The starting design is an antibody Fv modelled against a bacterial SnoaL-like domain-containing protein.

Target: MTDQTREPARAPEALAALFNRRANAGDVEGLVALYEPDAVLAAGRVVATGHAEIRTFYADLLARKSDFPAPETPPPLRNGALAMTFARLPNGAFSVEVAREQADGTWLWAIDQLKLAPPKS

Starting design: VH: QITLKESGPTLVKPTQTLTLTCTFSGFSVTDPFIEVSWIRQPPGKALEWLALINYKGKTENNPSLKSRLTVTKDTSKNQVVLTMTNMDPVDTATYYCARPVTDLIIDYWGQGTLVTVSS VL: DIQMTQSPSSLSTSVGDRVTITCRASQGIDDELAWYQQKPGKAPKLLIYEGNELLSGVASRFSGSGSGTDFTFTISSLQPEDVATYFCQQYDDIPLTFGQGTKLEIK

This is the structural model for those sequences.
Amino acid sequence: MTDQTREPARAPEALAALFNRRANAGDVEGLVALYEPDAVLAAGRVVATGHAEIRTFYADLLARKSDFPAPETPPPLRNGALAMTFARLPNGAFSVEVAREQADGTWLWAIDQLKLAPPKS
Amino acid sequence: QITLKESGPTLVKPTQTLTLTCTFSGFSVTDPFIEVSWIRQPPGKALEWLALINYKGKTENNPSLKSRLTVTKDTSKNQVVLTMTNMDPVDTATYYCARPVTDLIIDYWGQGTLVTVSS
Amino acid sequence: DIQMTQSPSSLSTSVGDRVTITCRASQGIDDELAWYQQKPGKAPKLLIYEGNELLSGVASRFSGSGSGTDFTFTISSLQPEDVATYFCQQYDDIPLTFGQGTKLEIK
């Protein structure tokens, strides 16, 4: 049995919808599969590098939270095989990601800065 | 199943050094992003965060108690140790070790141990 | 250090009543606030994080609101098992700081 049975992201804008669906399904491995093997995820004080650390982060998150509201997703900024993707949550939190086109034409996140808070005024 | 348990003396004399040990199971202090905190609660008063140590061995101490606190870990025993010097009766409190779930949101607490500082 | 001012310090009310507890931070902490329940002789139990996110398995009668400096914790209909002391905690910056607690009783 292979991981290729999961729907891949065929464009950078598909990543956020796949993330939201897999998060709401409790699918930790499906979330990890949205990232390059060497990807970096930052979330608050956490900096997770590579699939093993990203898996630990999402396993913990999904253990305490089961409802992930759909984000607003502004259009990505694309330059060839790289794209910046964005998501804004109803509470105002904002994420920025760098997505990269893979050799097979699918897209994965290489860098993810999750939940940027606005600067304190 | 994640558990934490504090152990050490329950009675300490003024000026003595307190040493408390947190023993935990269901995780390793070297697991990614693990932090273990020490927190105390004087009888009838607010909780006070004392210090933490993370999976890489980095420590942070409450500035108000900084020179009195040392936190170390023993990964082979799955333990974290708090040392607090120059104890005073105002330090009488229940001492907890605790583990954040993420980003300092604390969901795993030990049962606590009351330490009385008295002559 | 970020001071957390919680009110009231104690509250006595009836089963079925709505309970409201407030916390004020001495500076903006965005949504980085948690609410805990503590029963006598027990460690605190996390109920709410991010100001308004209910932890999995926590009863829906508990809720939180607010951002910035002013936060509110609500029990929509008090139950006998809700007798406890409730604390807020900010996790925006170290040192972590807690409200002084609100002792909730049933009259």

All structures are computed, and every binding outcome is a prediction from the modelled interface, not a measurement. Numbering runs sequentially along each chain.

VH F33 lies against target V46, V47, A48, E53 and T56, while CDR-H3 reaches target R45 and R64. VH E35 forms a salt bridge with target R45, and VL D31, E53 and D92 pair with target K115, K65 and K120, respectively.

## Candidate 1

The changes are VH T102S/VL D93E. VH T102, in CDR-H3, hydrogen-bonds to target R64; VL D93, in CDR-L3, has no stable contact. The predicted interaction keeps the strength of the starting design.

Serine retains the hydrogen bond, suggesting that threonine's methyl is dispensable. VL E93 grazes target K120, and VL Y49 gains a bond to the target R64 backbone. Neither change is kept.

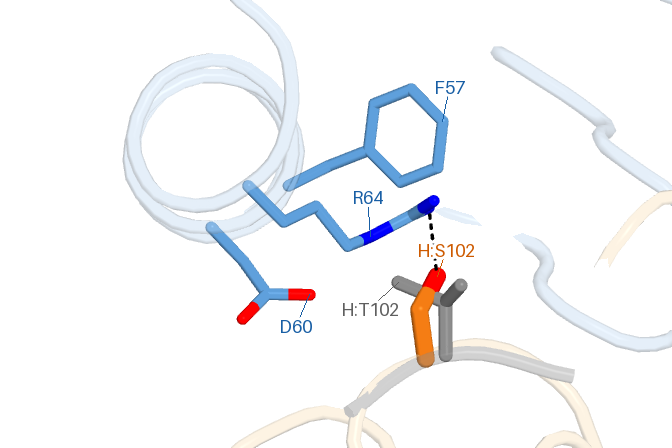
VH T102S beside target F57, D60 and R64, with the old side chain gray, the new one orange and the target blue. Dashes in these pictures mark polar contacts in a single prediction; some don't hold up in repeat predictions, and the text doesn't count them.

## Candidate 2

Next is VH L52Y/VH T102R/VL Y49Q. VH L52, in CDR-H2, brushes target R45, VH T102 bonds to target R64, and framework VL Y49 skims target R64 and K65. The predicted binding verdict: worsened.

The model finds no reliable placement, so new contacts cannot be read. An arginine beside target R64 may be repelled, but no change is isolated. The starting design stays.

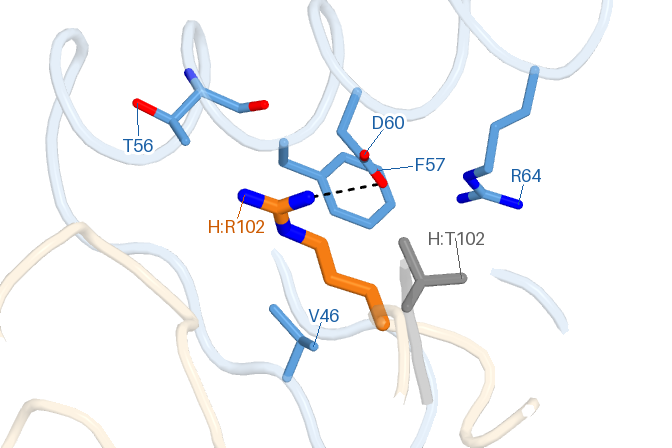
VH T102R with target V46, F57, D60 and R64.

## Candidate 3

VH F33I/D103Y replaces the CDR-H1 ring on the patch around target V46 and the CDR-H3 aspartate bonded to the target R45 backbone. Our model suggests that the pair does not affect recognition of the target.

VH I33 covers much the same patch, trading target V47 for F57. VH Y103 gives up the bond and rests against target A43 and K115. Elsewhere, VH Y55 bonds to target E53 and VH R99 pairs with target D60. Gains plausibly offset losses, and the pair is set aside.

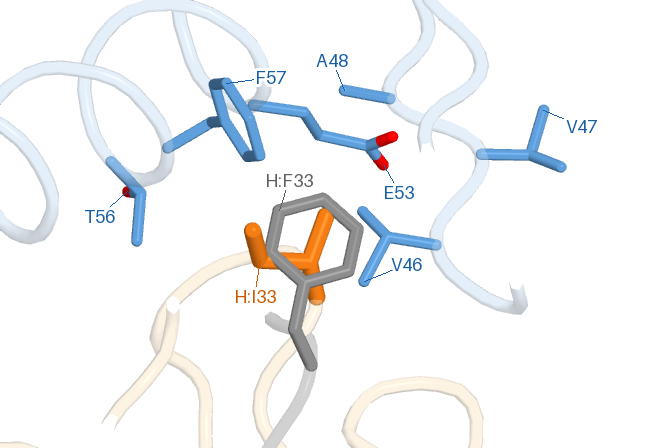
VH F33I among target V46, V47, A48, E53, T56 and F57.

## Candidate 4

VH T102Y/VL Y49Q alters two neighbours of target R64, the first hydrogen-bonded to it and the second in glancing contact. The combination is likely a wash.

VH Y102 settles against target V46, F57, L61 and R64, while VL Q49 bonds to that arginine. A ring apparently fits, but the added contact brings no predicted benefit. Neither change is carried forward.

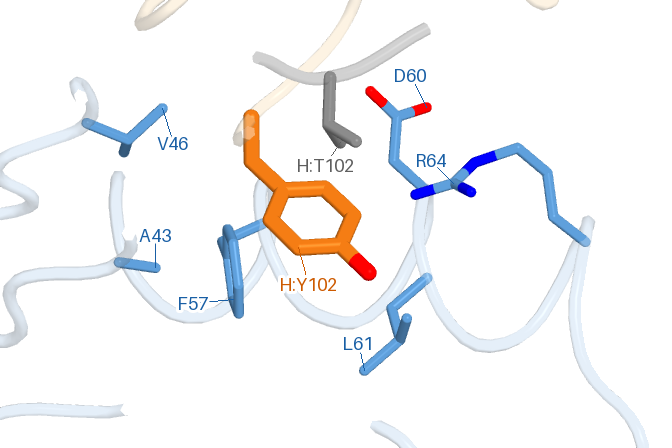
VH T102Y with target V46, F57, L61 and R64.

## Candidate 5

In VL I29L/D92S, the CDR-L1 isoleucine has no lasting contact, and the CDR-L3 aspartate pairs with target K120. If these changes are made, binding is likely to be comparable.

VL L29 stays off the target, and VL S92 hydrogen-bonds to target K120. A neutral polar partner may serve this lysine about as well as an acid. The starting design remains the best so far.

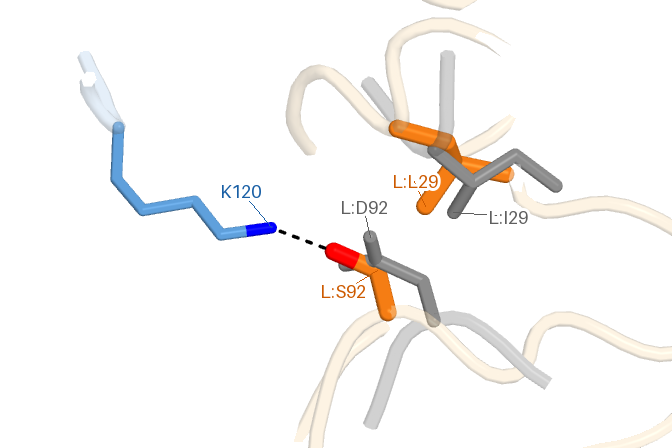
VL I29L/D92S with target K120.

## Candidate 6

This candidate carries VH L104F/VL E32Y/VL D93E. VH L104, in CDR-H3, rests on target R45; VL E32, in CDR-L1, and VL D93 have no steady partners. Put simply, the changes are predicted to make this binder stick more tightly.

VL Y32 now lies against target R45, which VH F104 only grazes, and VL E93 remains free. VH D103 gains packing and a salt bridge with target R45, while the bridges from VH E35 to that arginine and VL D92 to target K120 disappear. Aromatic rings suit arginine's flat charged group, so the tyrosine may hold it beside VH D103, though this candidate cannot separate the changes. All three are kept.

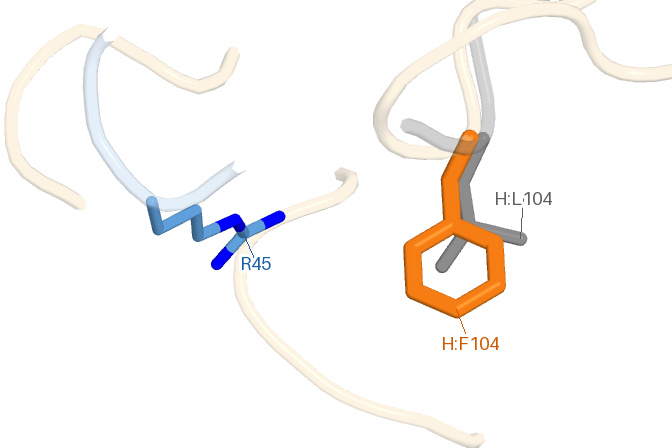
VH L104F near target R45, with the old binder laid onto the new pose.

## Candidate 7

VL Y32E/Y91D exchanges two tyrosines for acids. VL Y32 leans on target R45, and VL Y91, in CDR-L3, bonds to it through its own backbone. The modelled interaction loses strength against the best design so far.

No dependable pose emerges. Added negative charge seemingly cannot replace the rings around this arginine, although either change could be responsible. Both tyrosines stay.

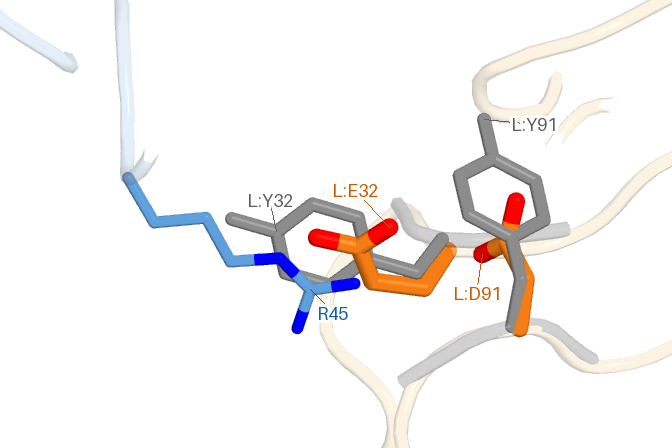
VL Y32E/Y91D near target R45, with the variant laid onto the earlier design's pose.

## Candidate 8

The changes are VH P100L/VL D30G. VH P100, in CDR-H3, makes no regular contact; VL D30, in CDR-L1, currently forms a salt bridge with target K120. The computed binding verdict: improved.

VH L100 stays off the target, and VL G30 just brushes target P118 and P119. VH D103 gains a backbone hydrogen bond to target R45 and VL D31 pairs with target K115, while VL D92 loses a bridge to target R45. Removing proline and adding glycine both free the backbone, which may let neighbours settle better. Both changes are carried forward.

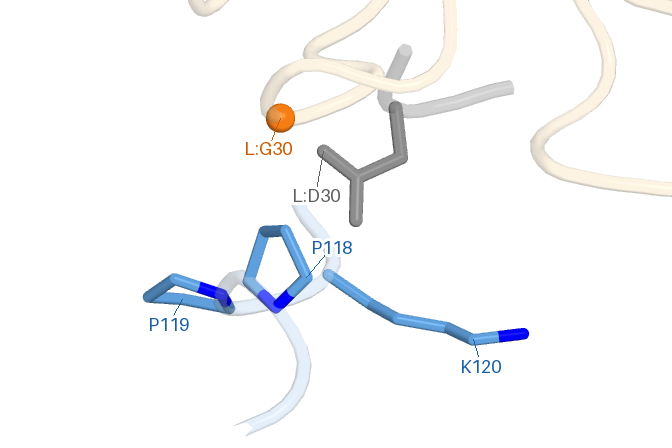
VL D30G beside target P118, P119 and K120.

## Candidate 9

Next is VH R99K/VL Y32R. VH R99, in CDR-H3, lightly meets target D60, and VL Y32 sits against target R45 and P118. Our model suggests that the pair hinders recognition of the target.

VH K99 has no stable contact, and VL R32 brings positive charge close to target K120. VH D103 loses its salt bridge and backbone bond to target R45. Repulsion and a loosened arginine site are plausible causes. The pair is dropped.

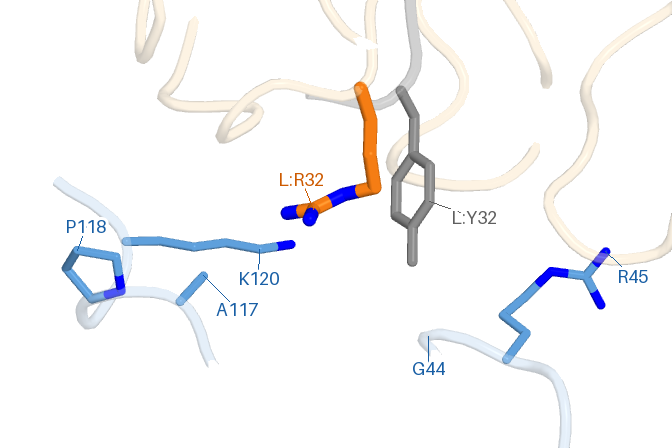
VL Y32R with target R45, P118 and K120.

## Candidate 10

VH D107K/VL Y32V replaces a CDR-H3 acid near the like-charged target D60, along with the ring on target R45 and P118. This is likely a setback.

VH K107 only skims target A63 and R64, and VL V32 makes no lasting contact. VH D103 loses its backbone bond to target R45, and VH I105 comes off target R64. Valine is probably too short to replace the ring, though the lysine may also contribute. Neither is kept.

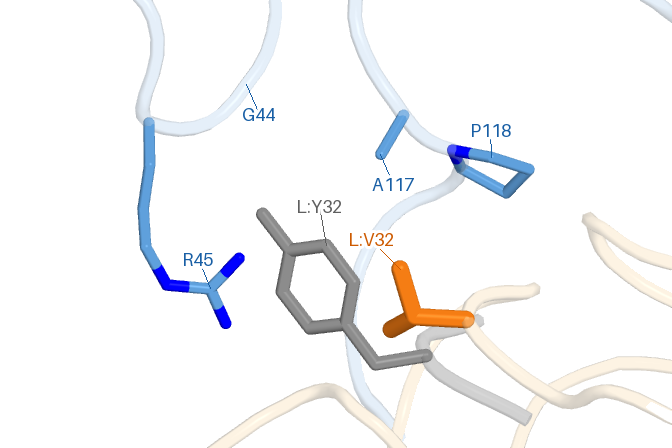
VL Y32V with target G44, R45, A117 and P118.

## Candidate 11

In VL Q27N/L54V, the CDR-L1 glutamine has no steady partner, and the CDR-L2 leucine grazes target R64. With these changes, binding is expected to be comparable.

Both shorter residues remain peripheral, which probably explains the indifference. VL D92 gains a salt bridge with target R45, while VH I105 leaves target R64. The best design so far is unchanged.

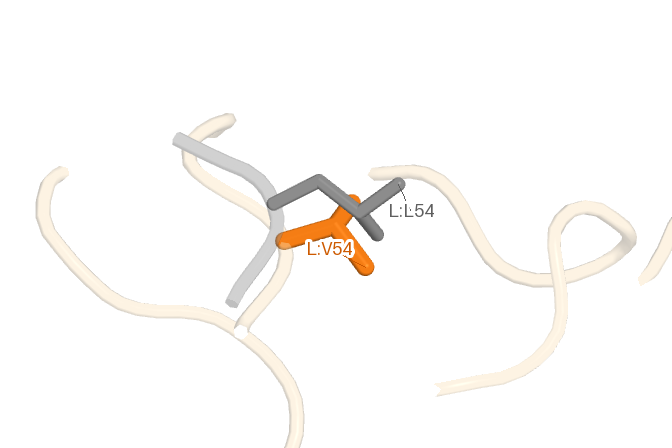
VL L54V, with no target residue close enough to be drawn.

## Candidate 12

The changes are VH P32Q/VL Y32H. VH P32, in CDR-H1, rests on target E53 and T56 in a helix, and VL Y32 on target R45 and P118. Put simply, the pair is predicted to make the binder stick less tightly.

VH Q32 keeps the packing and adds a hydrogen bond to target E53, but VL H32 holds no steady contact. Target R45 pairs with VH E35 again, losing its salt bridge and backbone bond from VH D103. The smaller, more polar ring seems unable to hold that arginine in place. Both changes are dropped.

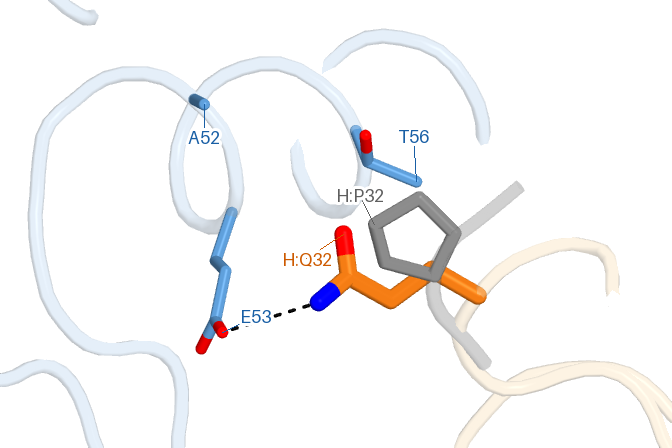
VH P32Q beside target A52, E53 and T56.

## Candidate 13

This candidate is VH E35A/T102S. VH E35, in CDR-H1, currently has no stable contact; VH T102 lies against target V46 and F57 and bonds to target D60. The predicted interaction gains strength over the best design so far.

VH A35 stays clear of the target, and VH S102 only brushes target V46, F57 and R64, so contacts do not explain the gain. Removing an unpaired acid might help, but that is not tested alone. Both changes are kept.

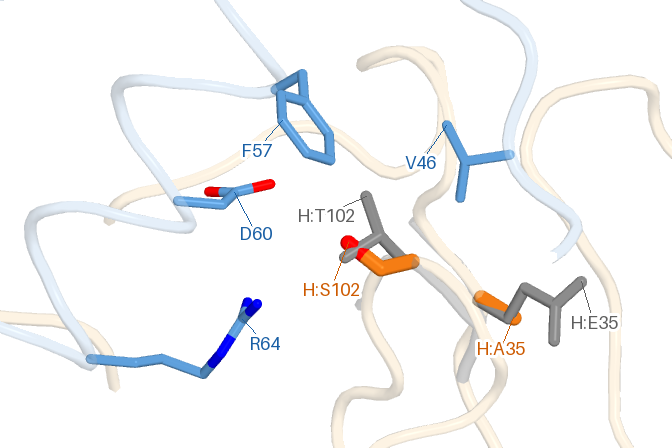
VH E35A/T102S with target V46, F57, D60 and R64.

## Candidate 14

VH D31T/VL L96F changes positions in CDR-H1 and CDR-L3, neither in steady contact with the target. The modelled binding verdict: improved.

VH T31 just reaches target T56, and VL F96 has no lasting target contact. These contacts offer little explanation; better support of the loops is one possibility. Both changes are carried forward.

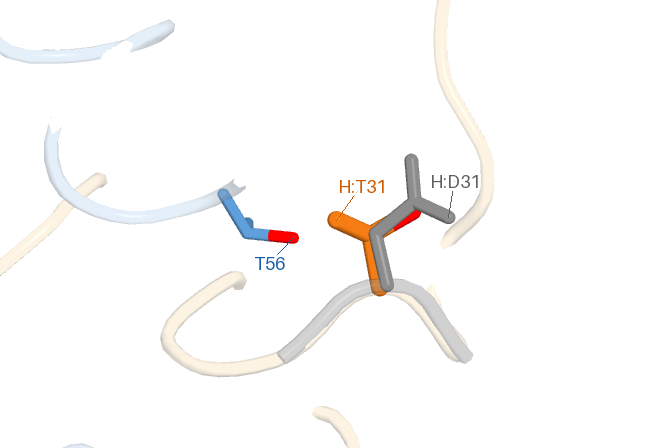
VH D31T near target T56.

## What the predictions favor

Candidate 14 is the best overall and is predicted to bind far better than the start. It carries VH D31T/E35A/P100L/T102S/L104F and VL D30G/E32Y/D93E/L96F, and its interface is modelled with confidence.

Final design: VH: QITLKESGPTLVKPTQTLTLTCTFSGFSVTTPFIAVSWIRQPPGKALEWLALINYKGKTENNPSLKSRLTVTKDTSKNQVVLTMTNMDPVDTATYYCARLVSDFIIDYWGQGTLVTVSS VL: DIQMTQSPSSLSTSVGDRVTITCRASQGIGDYLAWYQQKPGKAPKLLIYEGNELLSGVASRFSGSGSGTDFTFTISSLQPEDVATYFCQQYDEIPFTFGQGTKLEIK

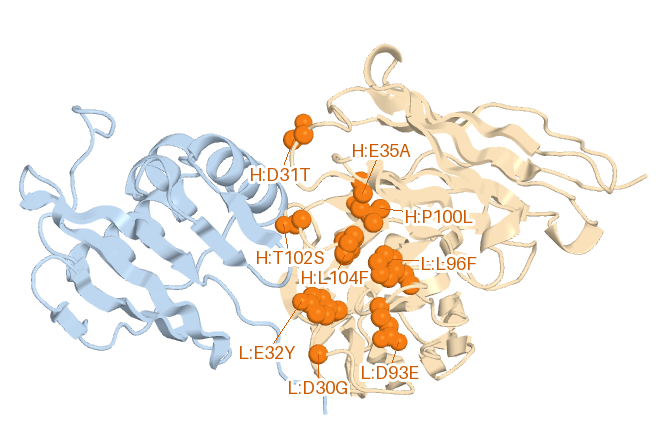
The whole final complex, with the target pale blue, the binder pale orange and side chains that differ from the start as orange spheres.

The predictions favor surrounding target R45 with rings and an acid: VL Y32 and VH F104 pack against it, VH D103 supplies a salt bridge, and the backbones of VH D103, VL Y91 and VL D92 add hydrogen bonds. Target R64 takes packing from VH I105, VL Y49 and VL L55, plus a backbone bond with VL S56.

Acids meet the target lysines: VL D31 and E50 at target K115, VL E53 at target K65, and VL D92 at target K120, where serine also appears acceptable. VH P32 and a hydrophobic side chain at VH position 33 cover the strand and helix around target V46 and E53. Serine, threonine and tyrosine all appear tolerated at VH position 102.

Above all, the predictions favor keeping tyrosine at VL position 32. Every candidate replacing it, with glutamate, arginine, valine or histidine, fares worse, although each carries a second change. More tentatively, they favor avoiding new positive charge beside target R64 or K120.